# Editing a nanobody against a Pseudomonas DUF2513 protein

The target is a DUF2513 domain-containing protein from Pseudomonas.

Target sequence: MFRDLKLVKRVLIWLEENSPLSGVRRDELREGLLVTVSDSASFDYQLDLLTGGGFVRREPSLAGSDCFKLTWSGHDLLDRLNKES

Starting nanobody, numbered sequentially along its chain: EVQLVESGGRLVRTGGSLRLSCAASGRSISTFTMGWFRQAPGKEREVVAAIEPKYGLKWHADFVKGRFTISRDNAKNTVYLQMNSLKPEDTAVYYCAAARYDYSSGRTNLYWGQGTQVTVSS

The structures and binding changes described here are computational predictions, not experimental observations.

## 1. Gly56Asp and Leu57Glu

For Gly56Asp with Leu57Glu, both in CDR2, the model predicts greatly improved binding. Leu57 rests against target Arg10, whereas Glu57 lies against target Lys9 and Ile13 and forms a salt bridge with the lysine. An acid plausibly suits this positively charged stretch of helix. Position 56 makes no steady contact before or after, though an indirect contribution remains possible. Nearby, binder Tyr55 gains contact with target Asn82, and binder Lys54 leaves target Glu17. This variant becomes the working design.

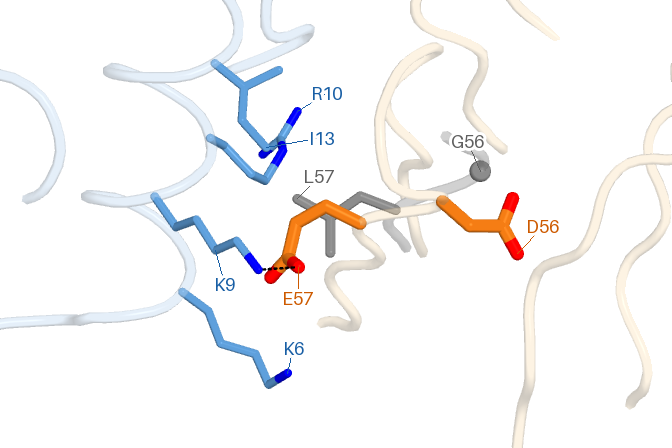
Leu57Glu and Gly56Asp, with old side chains in gray, new ones in orange, and target Lys6, Lys9, Arg10 and Ile13 in blue. Throughout, dashed lines are the polar contacts of just the one model drawn; the text counts only contacts that most of the models share.

## 2. Glu52Met and Thr108Val

Glu52Met in CDR2 and Thr108Val in CDR3 are together predicted to favor complex formation. Glu52 forms a salt bridge with target Arg10. Met52 gives that up but still touches the arginine and also reaches target Ile13, Trp14 and Leu33. Val108 sacrifices the threonine's side-chain hydrogen bonds to target Glu28, keeps the backbone one, and fits against target Glu28, Glu31 and Gly32. Broader nonpolar packing seems to outweigh the lost polar bonds, although either edit could dominate. Both are carried forward.

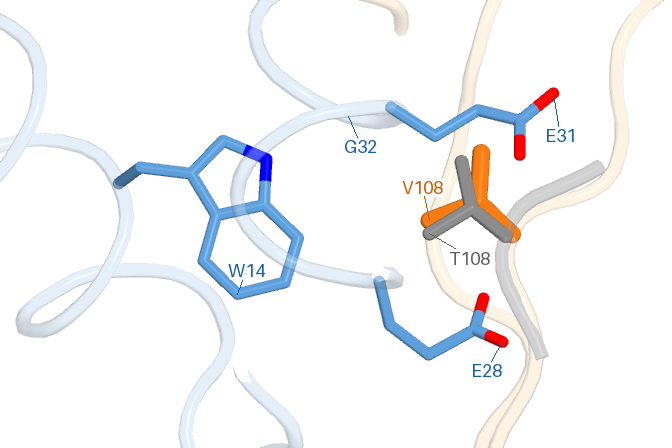
Thr108Val beside target Trp14, Glu28, Glu31 and Gly32.

## 3. Arg107Tyr and Val108Phe

Arg107Tyr with Val108Phe is expected to render the binder far less potent at binding the target. In the working design, both CDR3 residues lie against target Glu28, and Val108 also hydrogen-bonds to it through the backbone. The variant cannot be placed reliably, so its contacts are unknown. Aromatic rings may simply be too bulky so close to the target helix. Neither edit is kept.

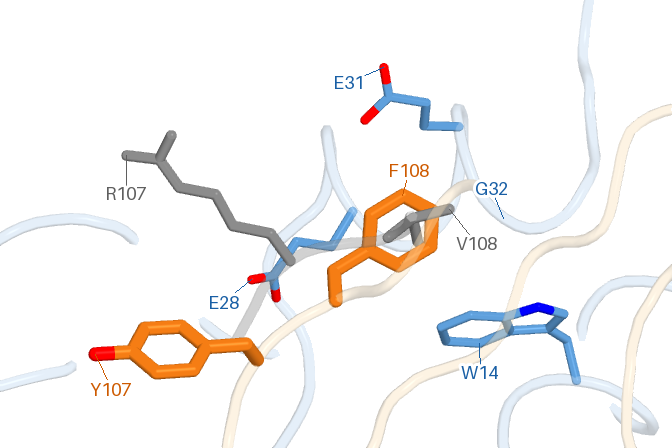
Val108Phe and Arg107Tyr with target Trp14, Glu28, Glu31 and Gly32.

## 4. Glu57Arg and Tyr103Trp

Think of Glu57Arg with Tyr103Trp as a large downgrade to predicted binding. Reversing the charge at 57 removes the salt bridge to target Lys9, and the arginine only grazes target Glu17. In CDR3, Tyr103 hydrogen-bonds to the target backbone at Glu17 and Asn18 and rests on target Asn18 and Pro20, but the larger tryptophan finds no lasting contact. The whole binder shifts, perhaps because two separate footholds are disturbed at once. The working design stands.

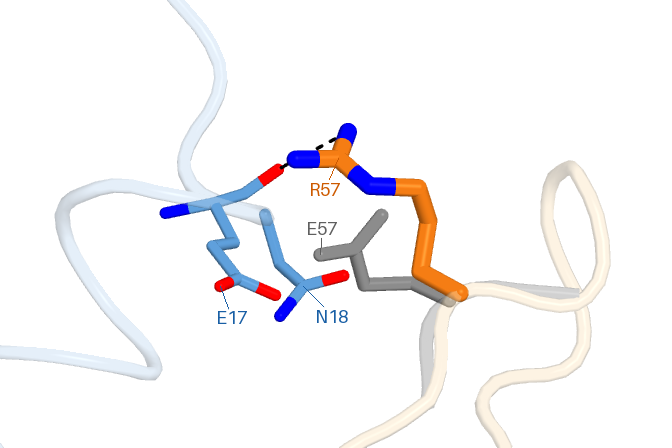
Glu57Arg near target Glu17 and Asn18, with the old binder laid onto the new pose.

## 5. Tyr101Thr and Gly106Lys

Model output for the CDR3 edits Tyr101Thr and Gly106Lys: severely impaired binding. Tyr101 spreads across target Trp14, Asn18, Pro20 and Val24. The small threonine reaches only Asn18, albeit with a backbone hydrogen bond. Lys106, like the glycine before it, merely brushes target Glu28. Losing the ring's broad coverage is the likelier cause, and new contacts from binder Lys54 and Tyr55 do not make up the difference. Both edits are dropped.

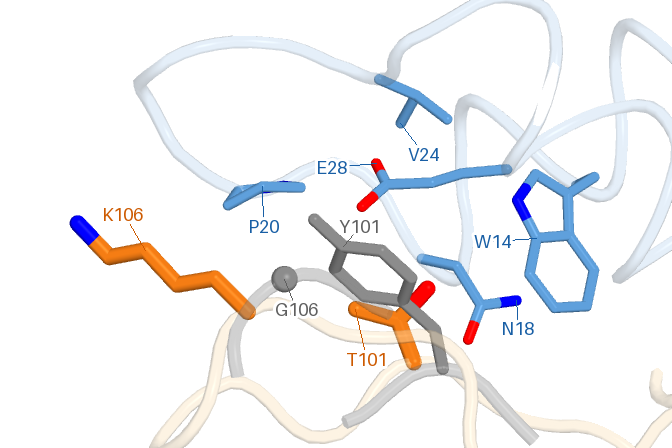
Tyr101Thr and Gly106Lys with target Trp14, Asn18, Pro20, Val24 and Glu28.

## 6. Tyr55Met and Glu57Asp

Tyr55Met with Glu57Asp strongly disfavors complex formation in the model. Tyr55, in CDR2, touches target Ile13 and hydrogen-bonds to target Asn82, which methionine hardly reaches. Asp57 stays against Ile13 but loses the salt bridge to target Lys9. Aspartate carries the same charge as glutamate on a chain one carbon shorter, so reach may matter as well as charge, though the tyrosine's loss could also explain the result. Neither edit is retained.

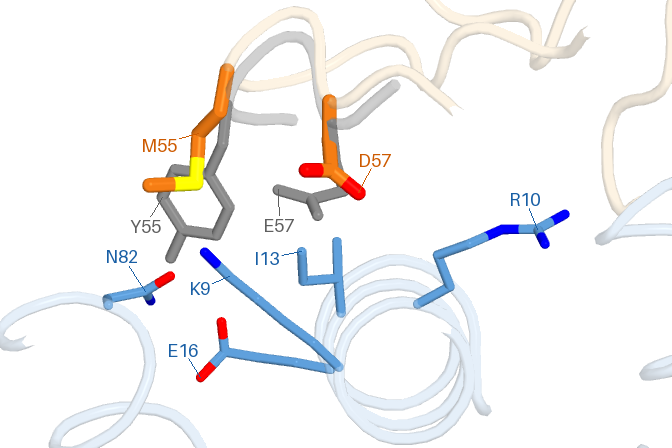
Glu57Asp and Tyr55Met with target Lys9, Arg10, Ile13, Glu16 and Asn82.

## 7. Ala99Asn and Tyr103Arg

Ala99Asn and Tyr103Arg, both in CDR3, are predicted to make the nanobody a less potent binder. Ala99 touches target Leu34, while Asn99 instead hydrogen-bonds to the target backbone at Glu31 and Gly32. Arg103 loses the tyrosine's hold on target Glu17, Asn18 and Pro20 and settles nowhere else. Added hydrogen bonds need not repay lost packing, partly because polar groups must shed water to form them. The working design is unchanged.

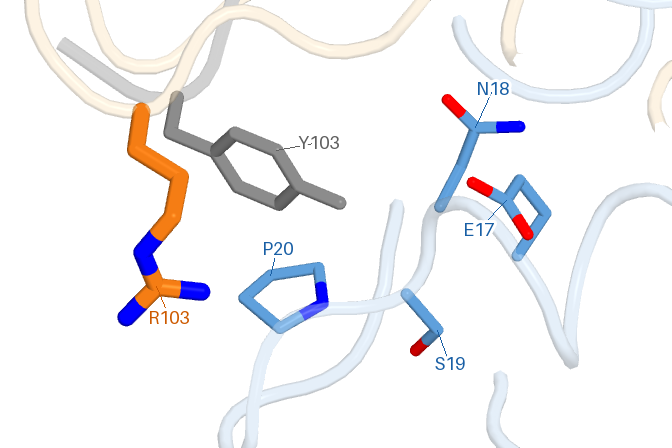
Tyr103Arg beside target Glu17, Asn18, Ser19 and Pro20.

## 8. Ala50Leu and Arg107Lys

Think of Ala50Leu with Arg107Lys as an upgrade to modelled binding. Ala50, in CDR2, scarcely reaches target Leu34, but leucine packs against it, and binder Ala97 now joins in. Lys107 keeps the arginine's contact with target Glu28 and sits near the like charge of target Arg25. Binder Tyr55 also switches its hydrogen bond from target Asn82 to Glu16. A fuller hydrophobic enclosure of Leu34 is the simplest reading, though the edits are not tested separately. Both enter the working design.

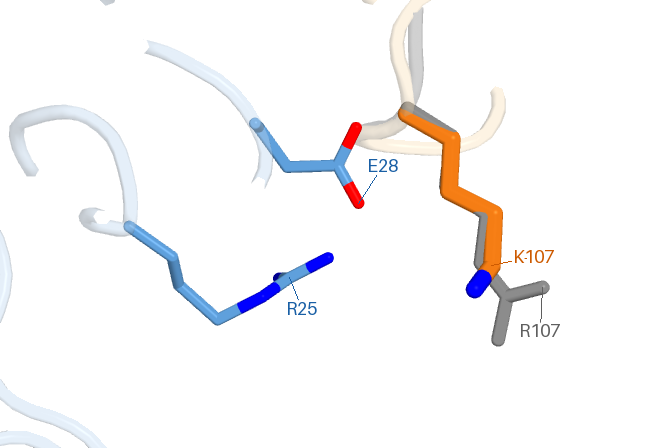
Arg107Lys beside target Arg25 and Glu28.

## 9. Glu57Phe and Val108Thr

For Glu57Phe with Val108Thr, the model reports impaired binding. Phe57 covers target Lys9, Arg10 and Ile13 but cannot form the salt bridge. Thr108 recovers its side-chain hydrogen bonds to target Glu28 while losing the valine's packing on target Glu28 and Gly32. Binder Thr33 also loses its hydrogen bond to that glycine's backbone. The result fits a preference for glutamate at 57, valine at 108, or both, and those residues stay.

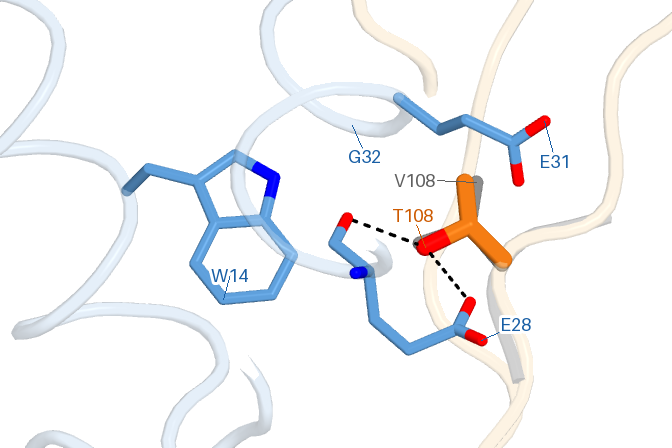
Val108Thr with target Trp14, Glu28, Glu31 and Gly32.

## 10. Trp59Asp and Gly106Ser

By the model's estimate, Trp59Asp with Gly106Ser likely leaves complex formation about the same. Trp59, in CDR2, lies against target Lys6 and Arg10. Aspartate still touches the lysine and forms a salt bridge with the arginine, so charge pairing may substitute for the ring's surface. Ser106 loses the glycine's backbone hydrogen bond to target Arg25, while binder Lys58 gains one to target Lys6. These exchanges may roughly cancel, and the edits are not adopted.

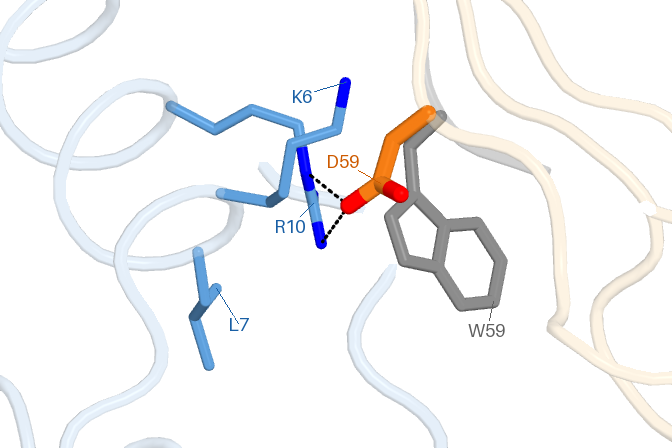
Trp59Asp beside target Lys6, Leu7 and Arg10.

## 11. Gly35Glu and Ala99Val

Gly35Glu with Ala99Val is expected to render the binder much less potent at binding the target. Gly35, in CDR1, sits just within reach of target Leu34, and Ala99 touches target Gly32 and Leu34. No dependable structure of the complex emerges for the variant. Both edits add bulk around that leucine and one adds a charge, so crowding or charge burial is a reasonable guess. The small residues remain.

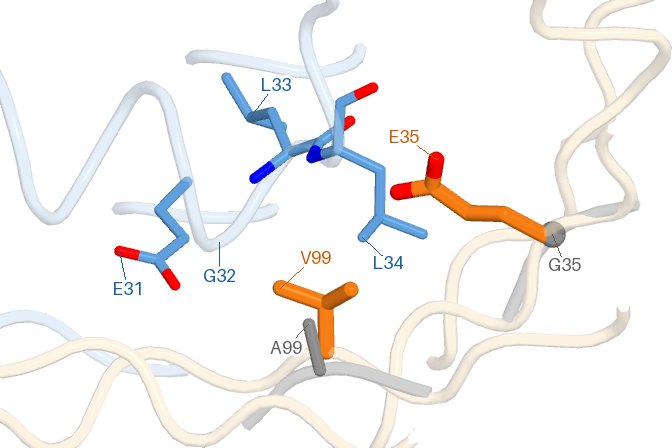
Ala99Val and Gly35Glu laid onto the earlier design's pose, with target Glu31, Gly32, Leu33 and Leu34.

## 12. Leu50Ala and Tyr101Phe

Read Leu50Ala with Tyr101Phe as a major downgrade to computed binding. With alanine back at 50, both that position and binder Ala97 lose their packing on target Leu34. Phe101 preserves the tyrosine's contacts with target Trp14, Asn18, Pro20 and Val24. The contacts therefore point toward position 50, but a role for the missing hydroxyl cannot be excluded. The working design keeps Leu50 and Tyr101.

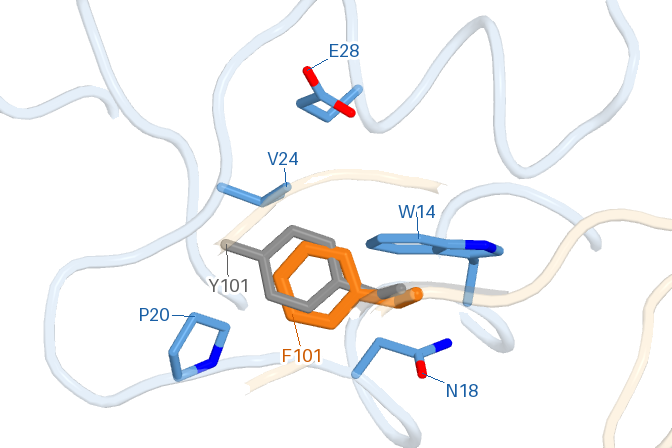
Tyr101Phe with target Trp14, Asn18, Pro20, Val24 and Glu28.

## 13. Tyr55Leu and Tyr103Phe

Model output for Tyr55Leu with Tyr103Phe: impaired binding. Leu55 keeps neither the tyrosine's packing on target Ile13 and Asn82 nor its hydrogen bond to target Glu16. Phe103 still rests on target Asn18 and Pro20 but has no hydroxyl to bond with the Asn18 backbone. Tyrosine supplies both a flat surface and a polar tip, and losing both at 55 may be the costlier change. Neither edit goes forward.

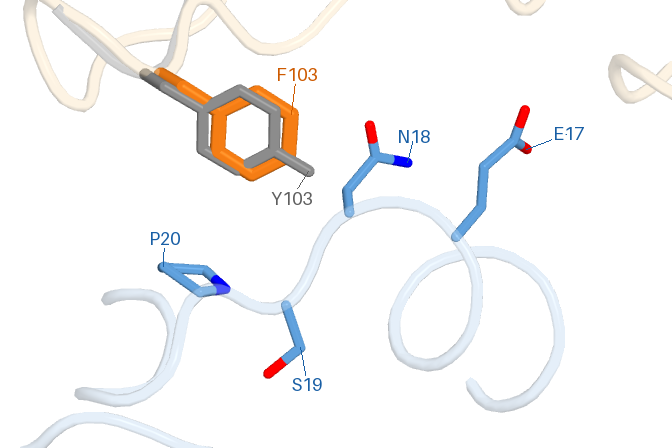
Tyr103Phe beside target Glu17, Asn18, Ser19 and Pro20.

## 14. Leu50Glu and Trp59Gln

Leu50Glu with Trp59Gln is predicted to strongly disfavor complex formation. Glu50 still touches target Leu34 and even adds a salt bridge to target Arg10, but binder Ala97 loses contact with the leucine. Gln59 keeps Arg10 and lets go of target Lys6. The new salt bridge may not cover the cost of placing a carboxylate in a hydrophobic cluster, and the smaller residue at 59 may add to the loss. The variant is set aside.

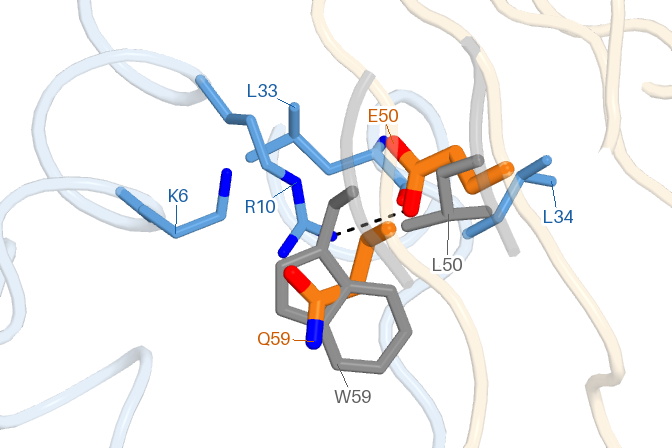
Leu50Glu and Trp59Gln with target Lys6, Arg10, Leu33 and Leu34.

## 15. Trp59Gln and Val108Glu

Trp59Gln with Val108Glu makes the nanobody a far less potent binder in the model. Its placement is too uncertain to show what becomes of the tryptophan's contacts with target Lys6 and Arg10. Val108 lies against target Glu28, Glu31 and Gly32, so a glutamate there would probably be repelled. Trp59Gln also appears in the previous variant, however, and may share responsibility. The working design stays as it is.

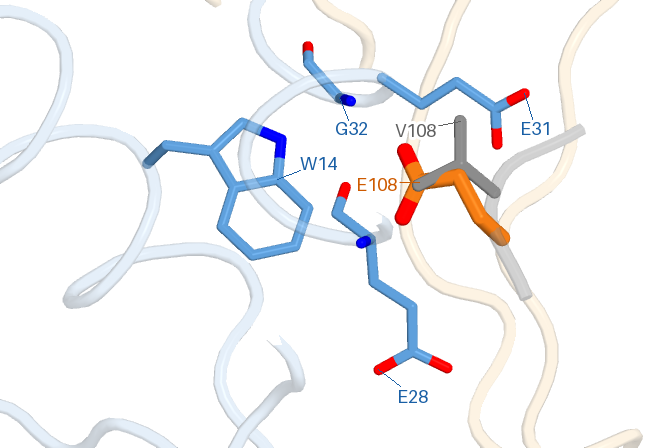
Val108Glu with target Trp14, Glu28, Glu31 and Gly32.

## 16. Leu50Phe and Tyr55Arg

Think of Leu50Phe with Tyr55Arg as a steep downgrade to predicted binding. The edits replace a leucine that meets target Leu34 and a tyrosine that engages target Ile13, Glu16 and Asn82. The model finds no convincing arrangement for the variant, so contacts cannot settle the cause. A rigid ring may overfill the space at 50, and flexible arginine may be a poor substitute for a ring at 55. Both edits are discarded.

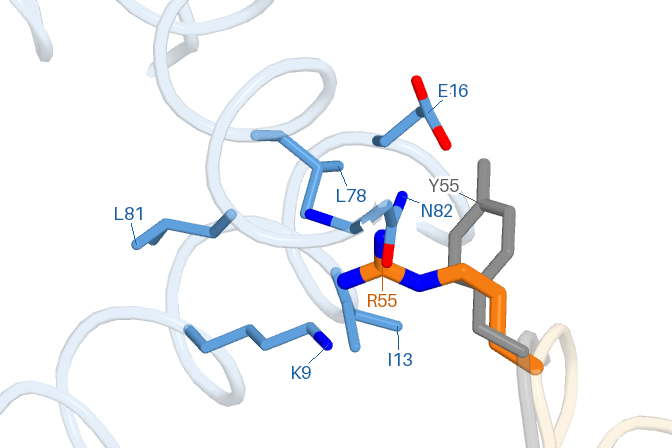
Tyr55Arg laid onto the earlier design's pose, with target Lys9, Ile13, Glu16, Leu78, Leu81 and Asn82.

## 17. Leu50Asp and Tyr101Arg

For Leu50Asp with Tyr101Arg, the model predicts greatly impaired binding. Leu50 faces target Leu34, while Tyr101 covers target Trp14, Asn18, Pro20 and Val24. Each edit thus brings a charge to a mostly nonpolar surface. That mismatch is a plausible cause, although the variant yields no trustworthy bound structure to check it against. Neither edit is kept.

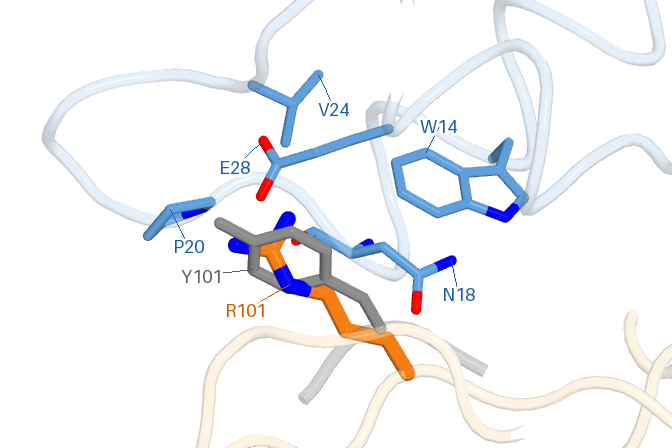
Tyr101Arg with target Trp14, Asn18, Pro20, Val24 and Glu28.

## 18. Lys54Gln and Tyr103His

Lys54Gln with Tyr103His is expected to leave complex formation essentially unaffected. In CDR2, Gln54 loses the salt bridge to target Glu17 but still touches that residue and adds target Ile13. His103 stays on target Asn18 without the tyrosine's hydrogen bond or its contact with target Pro20. Several contacts elsewhere also lapse, so the contacts do not readily explain the even result, though it suggests that neither the bridge nor the hydrogen bond is indispensable. The working design is retained.

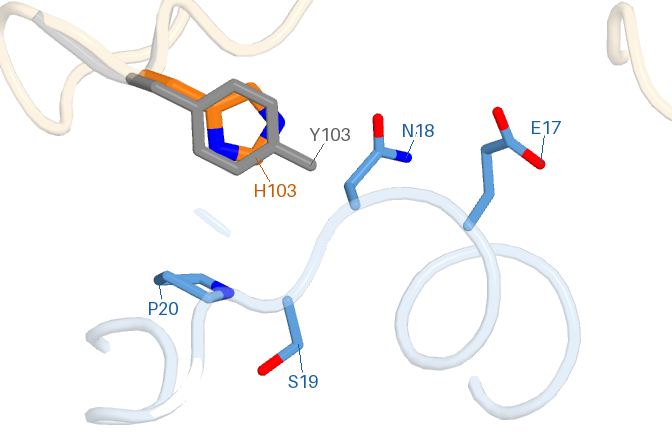
Tyr103His beside target Glu17, Asn18, Ser19 and Pro20.

## The resulting design and what the target wants

The best design overall is variant 8, which carries Ala50Leu, Glu52Met, Gly56Asp, Leu57Glu, Arg107Lys and Thr108Val. It is predicted to bind far better than the starting nanobody, and its interface is modelled with confidence.

Final sequence: EVQLVESGGRLVRTGGSLRLSCAASGRSISTFTMGWFRQAPGKEREVVALIMPKYDEKWHADFVKGRFTISRDNAKNTVYLQMNSLKPEDTAVYYCAAARYDYSSGKVNLYWGQGTQVTVSS

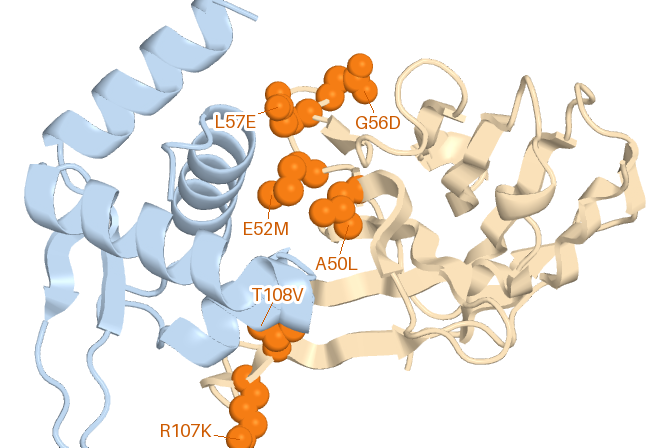
The whole final complex, with the target in pale blue, the binder in pale orange, and side chains that differ from the start as orange spheres.

Because the edits come in pairs, preferences at single positions are inferences. The predictions favor a nonpolar enclosure for target Leu34, with a medium-sized leucine at binder position 50 and small residues at 35 and 99, supported by binder Thr33, Phe37 and Ala97. Along the target helix bearing Lys9, Arg10 and Ile13, they favor methionine at 52 for packing, glutamate at 57 to reach the lysine, and tyrosine at 55 to span target Ile13, Glu16 and Asn82.

In CDR3, they favor tyrosine at 101 over target Trp14, Pro20 and Val24, a modest ring at 103 against target Asn18, and compact, uncharged valine at 108 beside target Glu28 and Glu31. There appears to be some latitude for glutamine at 54, aspartate at 59, histidine at 103 and serine at 106. The predictions argue against charge or excess bulk around target Leu34, a large or acidic residue at 108, a shortened or positive side chain at 57, and removal of the rings at 55 and 101.